# A nanobody against a winged helix-turn-helix transcriptional regulator

The surface this nanobody covers on its target, a winged helix-turn-helix transcriptional regulator, has two main parts. One is a helix that runs into a short loop, mixing charged and oily side chains. The other is a helix where basic residues adjoin a hydrophobic patch.

Target sequence: MKKIKYGAFCELYGKSLRNRALEYVLELNRLDFAVGDLAREIGISRPKAYQIIGELEKEELVRKSRIVGGTQLYVLNETDGRVKILRKAFRECLKSVMEYHEAGKIALSA

Starting nanobody: QVQLVESGGGLVQAGGSLRLSCAASGFIFGHASFRWYRQAPGKEREWVAAITVLLGNIYYADSVKGRFTISRDNAKNTVYLQMNSLKPEDTAVYYCNVFQIDDDDNQYDYWGQGTQVTVSA

Predicted complex (target, then binder):
Amino acid sequence: MKKIKYGAFCELYGKSLRNRALEYVLELNRLDFAVGDLAREIGISRPKAYQIIGELEKEELVRKSRIVGGTQLYVLNETDGRVKILRKAFRECLKSVMEYHEAGKIALSA
Amino acid sequence: QVQLVESGGGLVQAGGSLRLSCAASGFIFGHASFRWYRQAPGKEREWVAAITVLLGNIYYADSVKGRFTISRDNAKNTVYLQMNSLKPEDTAVYYCNVFQIDDDDNQYDYWGQGTQVTVSA
Repeated sequence: MKKIKYGAFCELYGKSLRNRALEYVLELNRLDFAVGDLAREIGISRPKAYQIIGELEKEELVRKSRIVGGTQLYVLNETDGRVKILRKAFRECLKSVMEYHEAGKIALSA
Repeated sequence: QVQLVESGGGLVQAGGSLRLSCAASGFIFGHASFRWYRQAPGKEREWVAAITVLLGNIYYADSVKGRFTISRDNAKNTVYLQMNSLKPEDTAVYYCNVFQIDDDDNQYDYWGQGTQVTVSA
């Protein structure tokens, strides 16, 4: 069984494959991605990744960006108001991790 | 303001290796990432690799996965791109980029001037 590595966003909002995929997309922010790369990086099947990204695209949380070598790439839909809220929530999750690491005496980079 | 200076580019034969460096000066927030982009003549700029500042998470474009390695020296505020098994298709100007977000959710992009990588057949 492949173990999914959930981050702070998933810990706060729910440990689901959808949220893990969204976490991946939010961390990339303005970098586009191939669905196959997302599947490999977060540890889910390609069919499941296509299902999730298709759902996110239908909801307009991600959008098609460009085609590279016959592969359609996707990117976070920055003009969507819910994406702006999600990005801010993600940033607050990152700040929470930073505060926890400092309290645990883990060194942080400037 | 953040300034970025790339180095380490050059001419190399196919199958060879190069290590690019990006020295950053200025203030880099915890909510930031270093990124490498490249642009070949007549093509759009494409991202290659990224490393986040706080958590150190690493991402690669599919075309370079397994061949390129991004890393960061926290003490020097320097990011590296180790490029192995180079192909003529890797020929491009390579740009270092910092993307960061401040406490007010303002986003900032900073770019270096680029360093040329040429891979001969």

Numbering is sequential along each chain, not by an antibody scheme, and edits always belong to the binder. Every structure and binding effect here is a computational prediction, not a measurement. Each design is built on the current lead, initially the starting nanobody, and compared with it.

## CDR contacts with the helices and loop

Will N57L+D103N let the binder engage the target more strongly?

Prediction: No, less strongly. In the lead, N57 of CDR2 hydrogen-bonds to the target's E27, and D103 of CDR3 makes a backbone hydrogen bond with the target's R91. Leucine's side chain cannot hydrogen-bond, and asparagine removes a negative charge beside a basic helix. Either could matter, but the variant has no reliable pose to inspect.

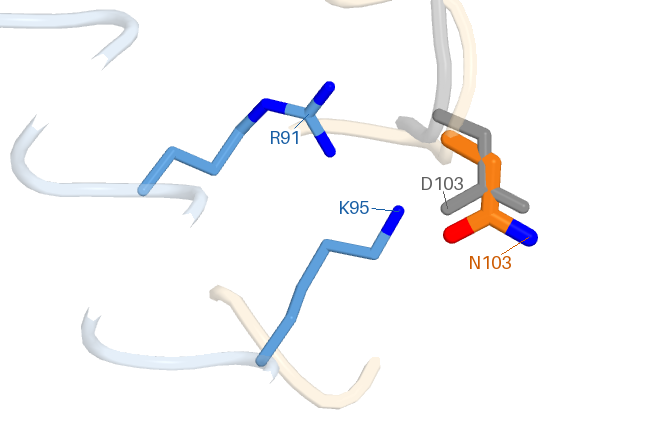
D103N near the target's R91 and K95, laid onto the earlier pose, with the old side chain gray, the new orange and target residues blue. Throughout, dashed lines are the polar contacts of just the one model drawn; the description keeps to bonds found in a majority of the models.

Is the F99V+D102E variant a poorer binder than the current lead?

Prediction: Yes, a poorer binder. Both positions are in CDR3, where F99 rests against the target's loop residues N29 and R30, and D102 has a backbone hydrogen bond with its R91. Valine may be too short to reach the loop, though the placement is uncertain and the longer acid could also be responsible.

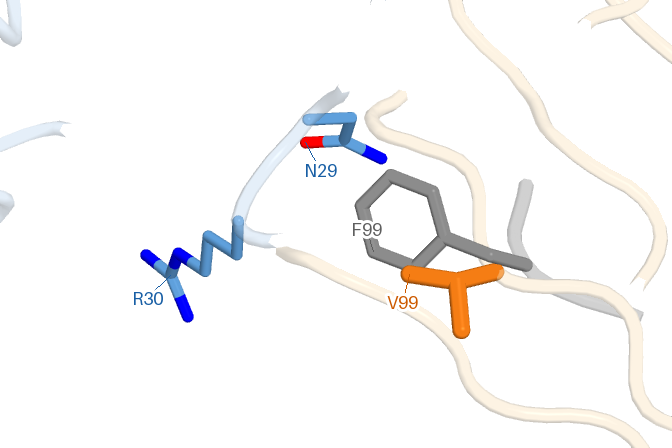
F99V beside the target's N29 and R30.

Is F29S+F99L harmful or helpful?

Prediction: Helpful, apparently, and this design becomes the lead. L99 keeps the contacts with the target's N29 and R30, so an aromatic ring seems unnecessary. Position 29 in CDR1 has no persistent contact before or after. Elsewhere, the binder's E46 gains a salt bridge to the target's R66, and its L55 meets the target's L94. Neither edit can take the credit alone.

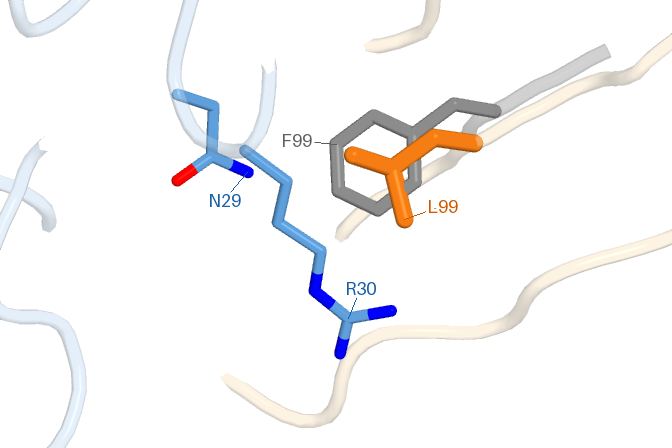
F99L beside the target's N29 and R30.

## The surface facing the target's L28 and L31

What is the expected binding outcome of A50P?

Prediction: Probably greatly diminished binding. A50 in CDR2 only grazes the target's L31, and the variant cannot be placed reliably. So light a contact hardly explains the loss. Proline restricts the backbone and removes its amide hydrogen, which may distort the base of CDR2.

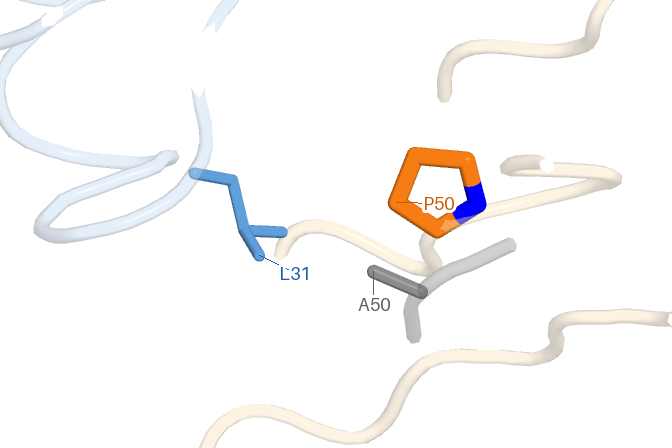
A50P near the target's L31.

Should we worry that A50S+D103E might wreck binding?

Prediction: Yes, binding worsens sharply, and no dependable pose emerges. Serine puts a hydroxyl near the target's oily L31. In this lead, D103 has both its backbone bond with the target's R91 and a salt bridge to K95. Glutamate keeps the charge but lengthens its reach. Either change might spoil the fit.

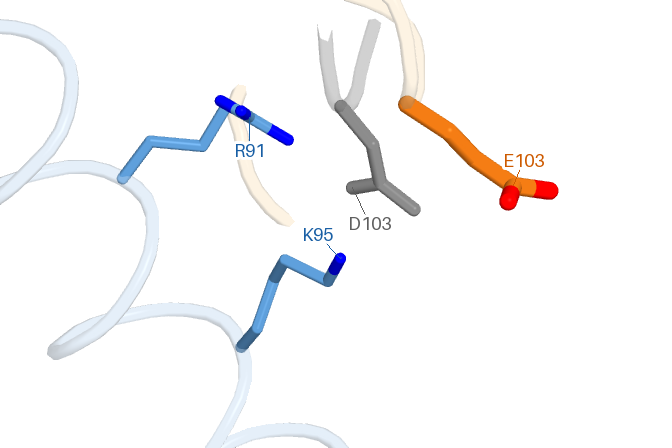
D103E near the target's R91 and K95.

Will R35H let the binder engage the target more strongly?

Prediction: No, far less strongly. R35 in CDR1 lies against the target's L31 and hydrogen-bonds to the backbone of its L28. Histidine is shorter and mostly neutral, so it plausibly cannot fill the same space, although the variant's placement is too doubtful to confirm this.

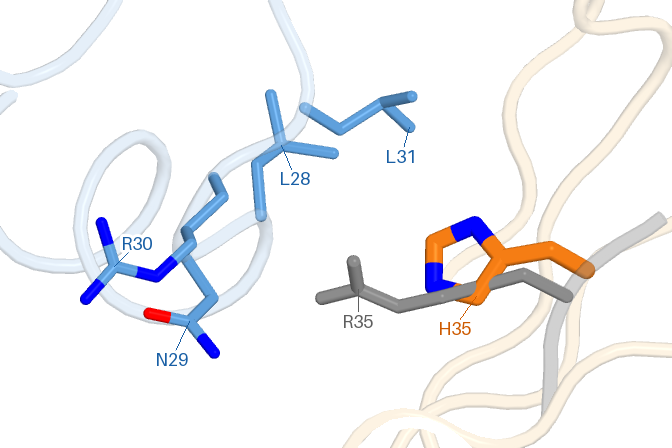
R35H beside the target's L28, N29, R30 and L31.

## Along the basic helix and its neighbours

Is the D104E+D105T variant a poorer binder than the current lead?

Prediction: Yes, a much poorer binder, with no settled pose. In CDR3, D104 has no lasting target contact, whereas D105 forms salt bridges with the target's R87 and R91. Threonine cannot supply that charge, making D105T the likelier cause, though it is not tested alone.

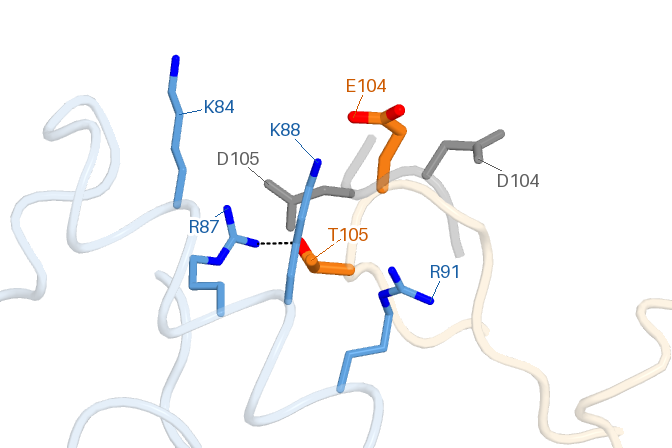
D104E+D105T near the target's K84, R87, K88 and R91.

Is L99I+D103S harmful or helpful?

Prediction: Very harmful, apparently. Isoleucine branches closer to the backbone than leucine and may sit awkwardly against the target's N29 and R30. Serine gives up the charge that pairs D103 with the target's K95. With the pose unresolved, both remain suspects.

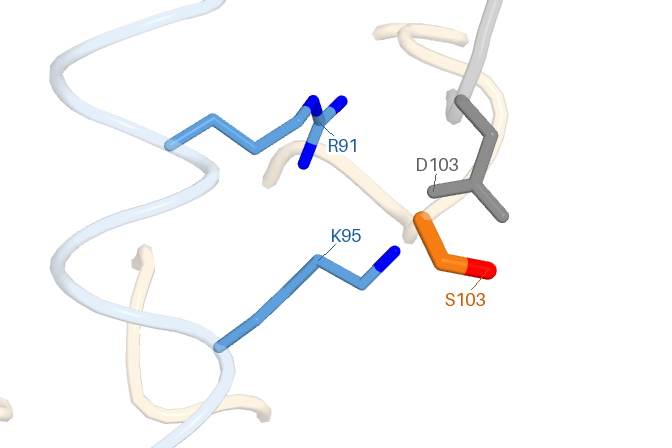
D103S near the target's R91 and K95.

What is the expected binding outcome of H31F?

Prediction: Probably improved binding, and this design takes over as lead. H31 in CDR1 touches the target's R91 and L94. Phenylalanine keeps both and extends to K95 and M98, suggesting that a larger, nonpolar ring suits the patch and the hydrocarbon stems of its basic neighbours. The binder's D105 also settles against the target's R87. R35 loses its hydrogen bond to the target's L28, so that bond seems dispensable.

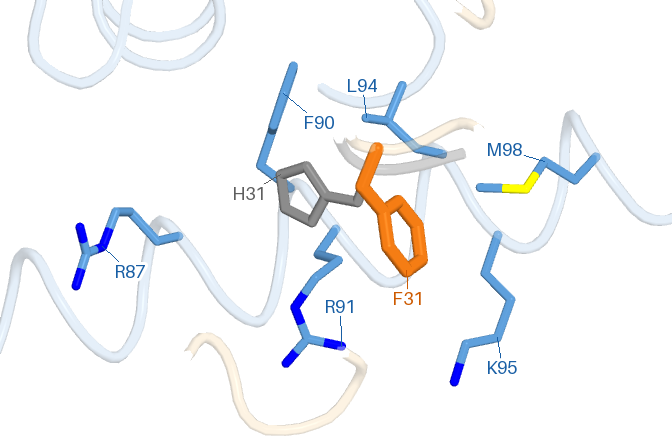
H31F among the target's R91, L94, K95 and M98.

Should we worry that L55A+D109P might wreck binding?

Prediction: Yes, binding deteriorates badly. L55 in CDR2 leans on the target's L94, and D109 in CDR3 forms a salt bridge with its R30. Neither replacement holds a steady contact. A hydrophobic contact and a charge pair vanish together, and proline may also bend CDR3, so the cost cannot be apportioned.

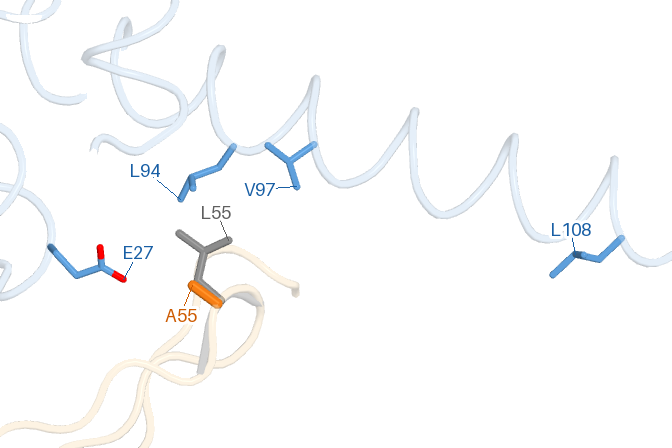
L55A near the target's E27, L94 and V97.

Will L99W let the binder engage the target more strongly?

Prediction: No, less strongly. In this lead, L99 touches the target's N29. Tryptophan reaches R30 as well, but the binder's D105 stops nestling against the target's R87. The bulky ring may shift CDR3, so extra contact in one place need not improve the whole.

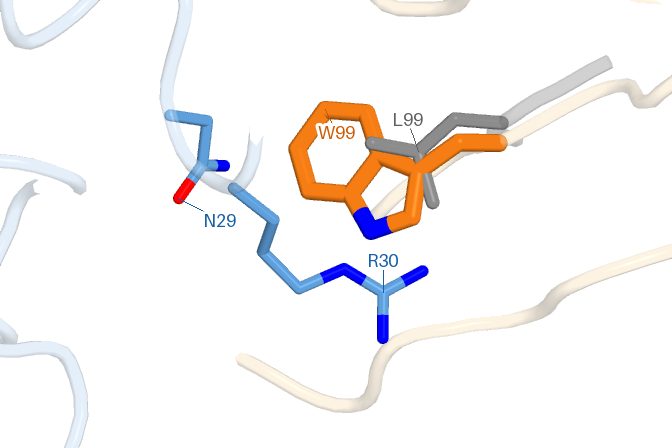
L99W beside the target's N29 and R30.

Is the R35L+Q107N variant a poorer binder than the current lead?

Prediction: Yes, a far poorer binder. Leucine preserves position 35's contact with the target's L31. Q107 in CDR3 hydrogen-bonds to the target's N29 and R30, but the shorter asparagine bonds to R87 instead. The binder's W47 also loses its bond to the target's D32 backbone, and L55 leaves the target's L94. These scattered losses suggest a shifted fit, which either edit could cause.

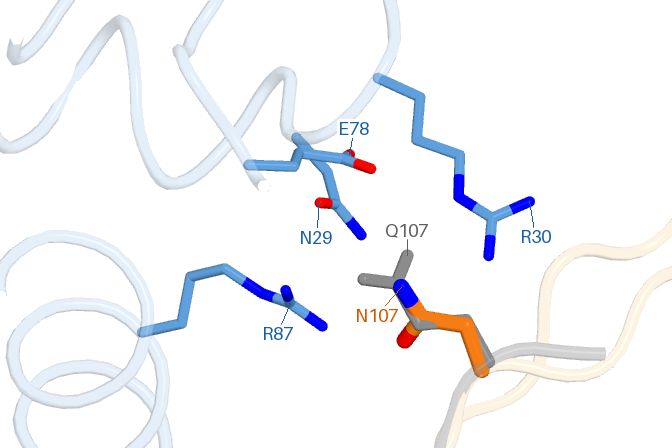
Q107N with the target's N29, R30 and R87.

Is F31L+D105L harmful or helpful?

Prediction: Severely harmful, apparently, and the binder's position becomes uncertain. Leucine at binder position 31 offers less surface than the ring spanning the target's R91, L94, K95 and M98. Leucine at 105 cannot form aspartate's salt bridges with the target's R87 and R91. Both edits plausibly weaken the hold on the same helix.

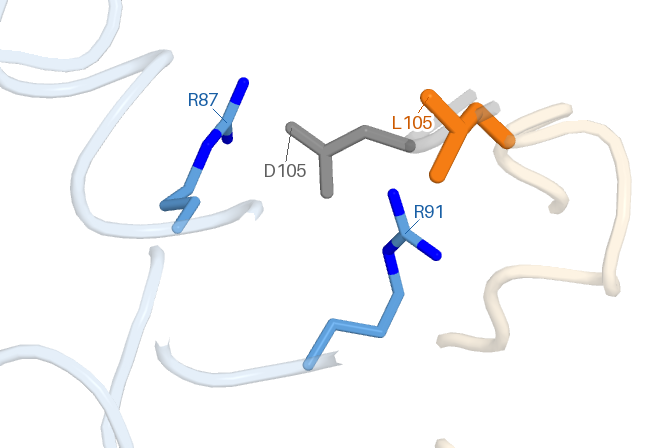
D105L near the target's R87 and R91, laid onto the earlier pose.

## CDR2, the target's E27 and the hydrophobic patch

What is the expected binding outcome of T52P+Y59K?

Prediction: Probably much diminished binding. T52 hydrogen-bonds to the target's E27, while proline merely brushes its S109. Y59 covers the target's Y24, E27 and L28; lysine loses Y24 but forms a salt bridge with E27. Other contacts appear, including binder K65 with target E41, yet the binder's F31 and L54 both leave the target's L94. New charge pairs seem unable to offset the disturbed hydrophobic fit.

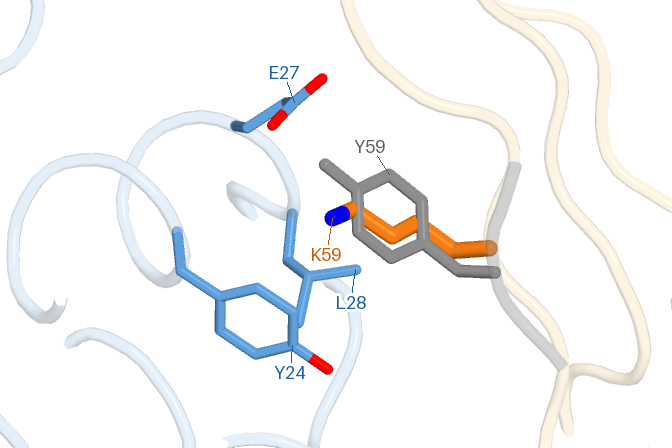
Y59K beside the target's Y24, E27 and L28.

Should we worry that L54Y+D103Q might wreck binding?

Prediction: Yes, binding falls steeply, with no trustworthy pose. L54 sits on the target's L94, V97 and M98, where tyrosine's hydroxyl could be costly to bury. Glutamine removes the charge of D103, which has a backbone bond with the target's R91. The pair cannot tell us whether tyrosine alone is tolerated.

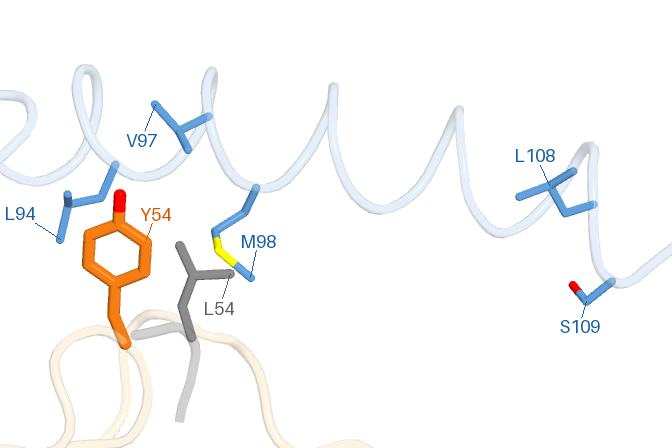
L54Y near the target's L94, V97 and M98.

Will L54F+L55G let the binder engage the target more strongly?

Prediction: No, less strongly. F54 keeps leucine's contacts with the target's L94, V97 and M98 and adds H101. Glycine, however, abandons position 55's contact with L94 and may loosen CDR2. The binder's R35 regains its bond to the target's L28, while T52 and Q107 lose theirs to the target's E27 and R30, respectively.

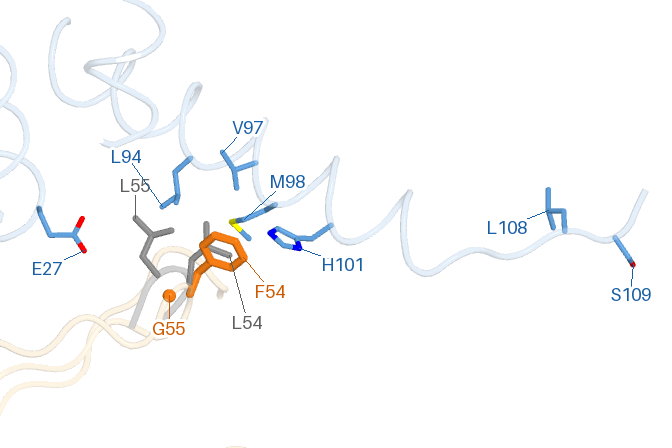
L54F+L55G near the target's L94, V97, M98 and H101.

Is the L55F+D105T variant a poorer binder than the current lead?

Prediction: Yes, poorer by a wide margin, and it cannot be placed with confidence. Phenylalanine may crowd the spot where L55 meets the target's L94. Threonine again removes the charge that D105 offers the target's R87 and R91. Every design replacing D105 fares badly, though each carries another edit.

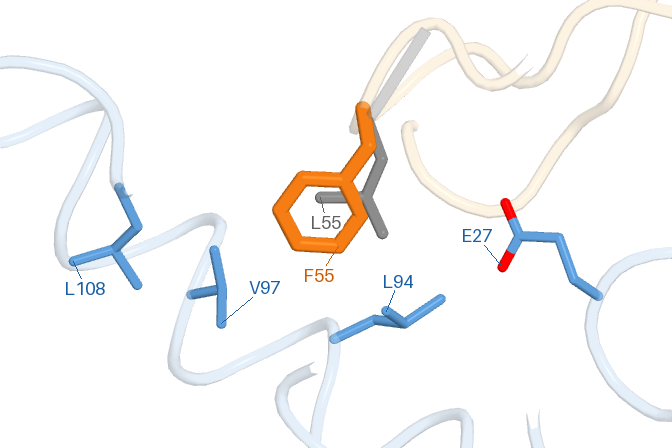
L55F near the target's E27, L94 and V97.

Is L54F+Q100N harmful or helpful?

Prediction: Helpful, apparently, making this the new lead. F54 again adds the target's H101 to L94, V97 and M98, now with L55 intact. Position 100 in CDR3 has no stable contact in either form. The binder's D105 gains the target's K88, while T52 loses its hydrogen bond to the target's E27. The contrast with L54F+L55G points to glycine as the earlier liability, although Q100N may help indirectly here.

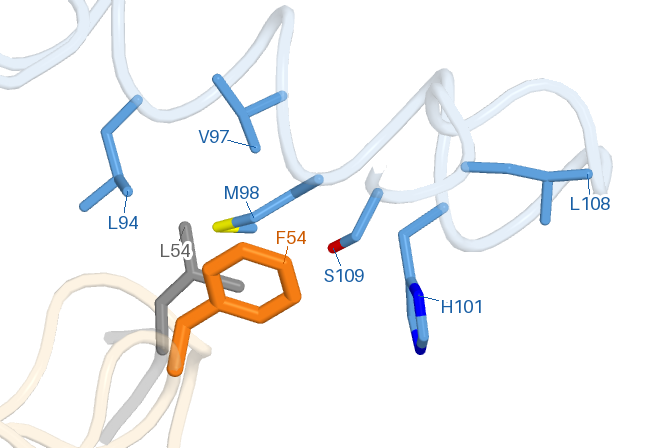
L54F against the target's L94, V97, M98 and H101.

What is the expected binding outcome of F54V?

Prediction: Probably diminished binding. Valine still touches the target's L94 and M98 but falls short of V97 and H101. T52 recovers its bond to the target's E27, while D105 loses the target's K88. This single edit shows phenylalanine favored over valine, most likely because it covers more of the patch.

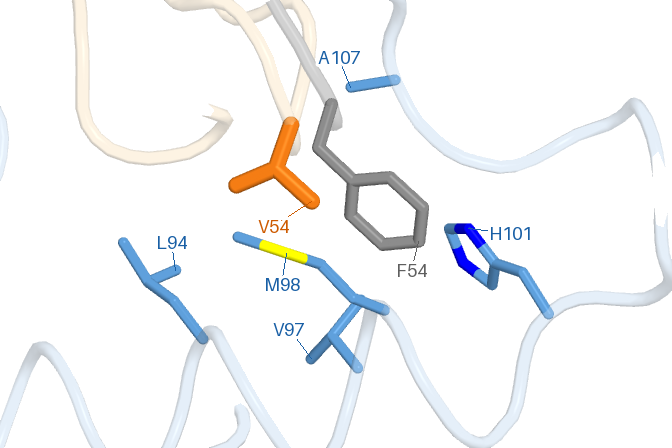
F54V near the target's L94, V97, M98 and H101.

## The whole interface

The best design carries F29S+H31F+L54F+F99L+Q100N. It is predicted to bind far better than the starting nanobody, with a confidently modelled interface.

Final nanobody: QVQLVESGGGLVQAGGSLRLSCAASGFISGFASFRWYRQAPGKEREWVAAITVFLGNIYYADSVKGRFTISRDNAKNTVYLQMNSLKPEDTAVYYCNVLNIDDDDNQYDYWGQGTQVTVSA

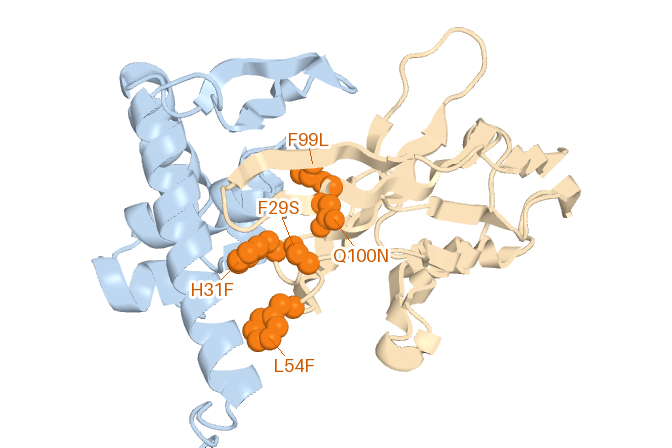
The final complex, with the target pale blue, the binder pale orange and side chains that differ from the start as orange spheres.

What does this target want? The predictions favor nonpolar cover for its L94, V97 and M98 patch, with phenylalanine at binder positions 31 and 54 and leucine at 55. Beside that patch they favor aspartate, with D105 pairing with the target's R87 and R91 and D103 close by.

At the target's loop, they favor a medium-sized L99, Q107 for hydrogen bonding, D109 opposite the target's R30, and the binder's R35 and W47 against the target's L31. The binder's N57 and Y59 supply hydrogen bonds to the target's E27, while framework residues E46 and K65 pair with the target's R66 and D37.

The predictions disfavor proline at 50, histidine at 35, tryptophan at 99 and valine at 54, each tested alone. Paired edits also caution against proline at 52 or 109, changing L55, and replacing the aspartates at 103, 105 or 109.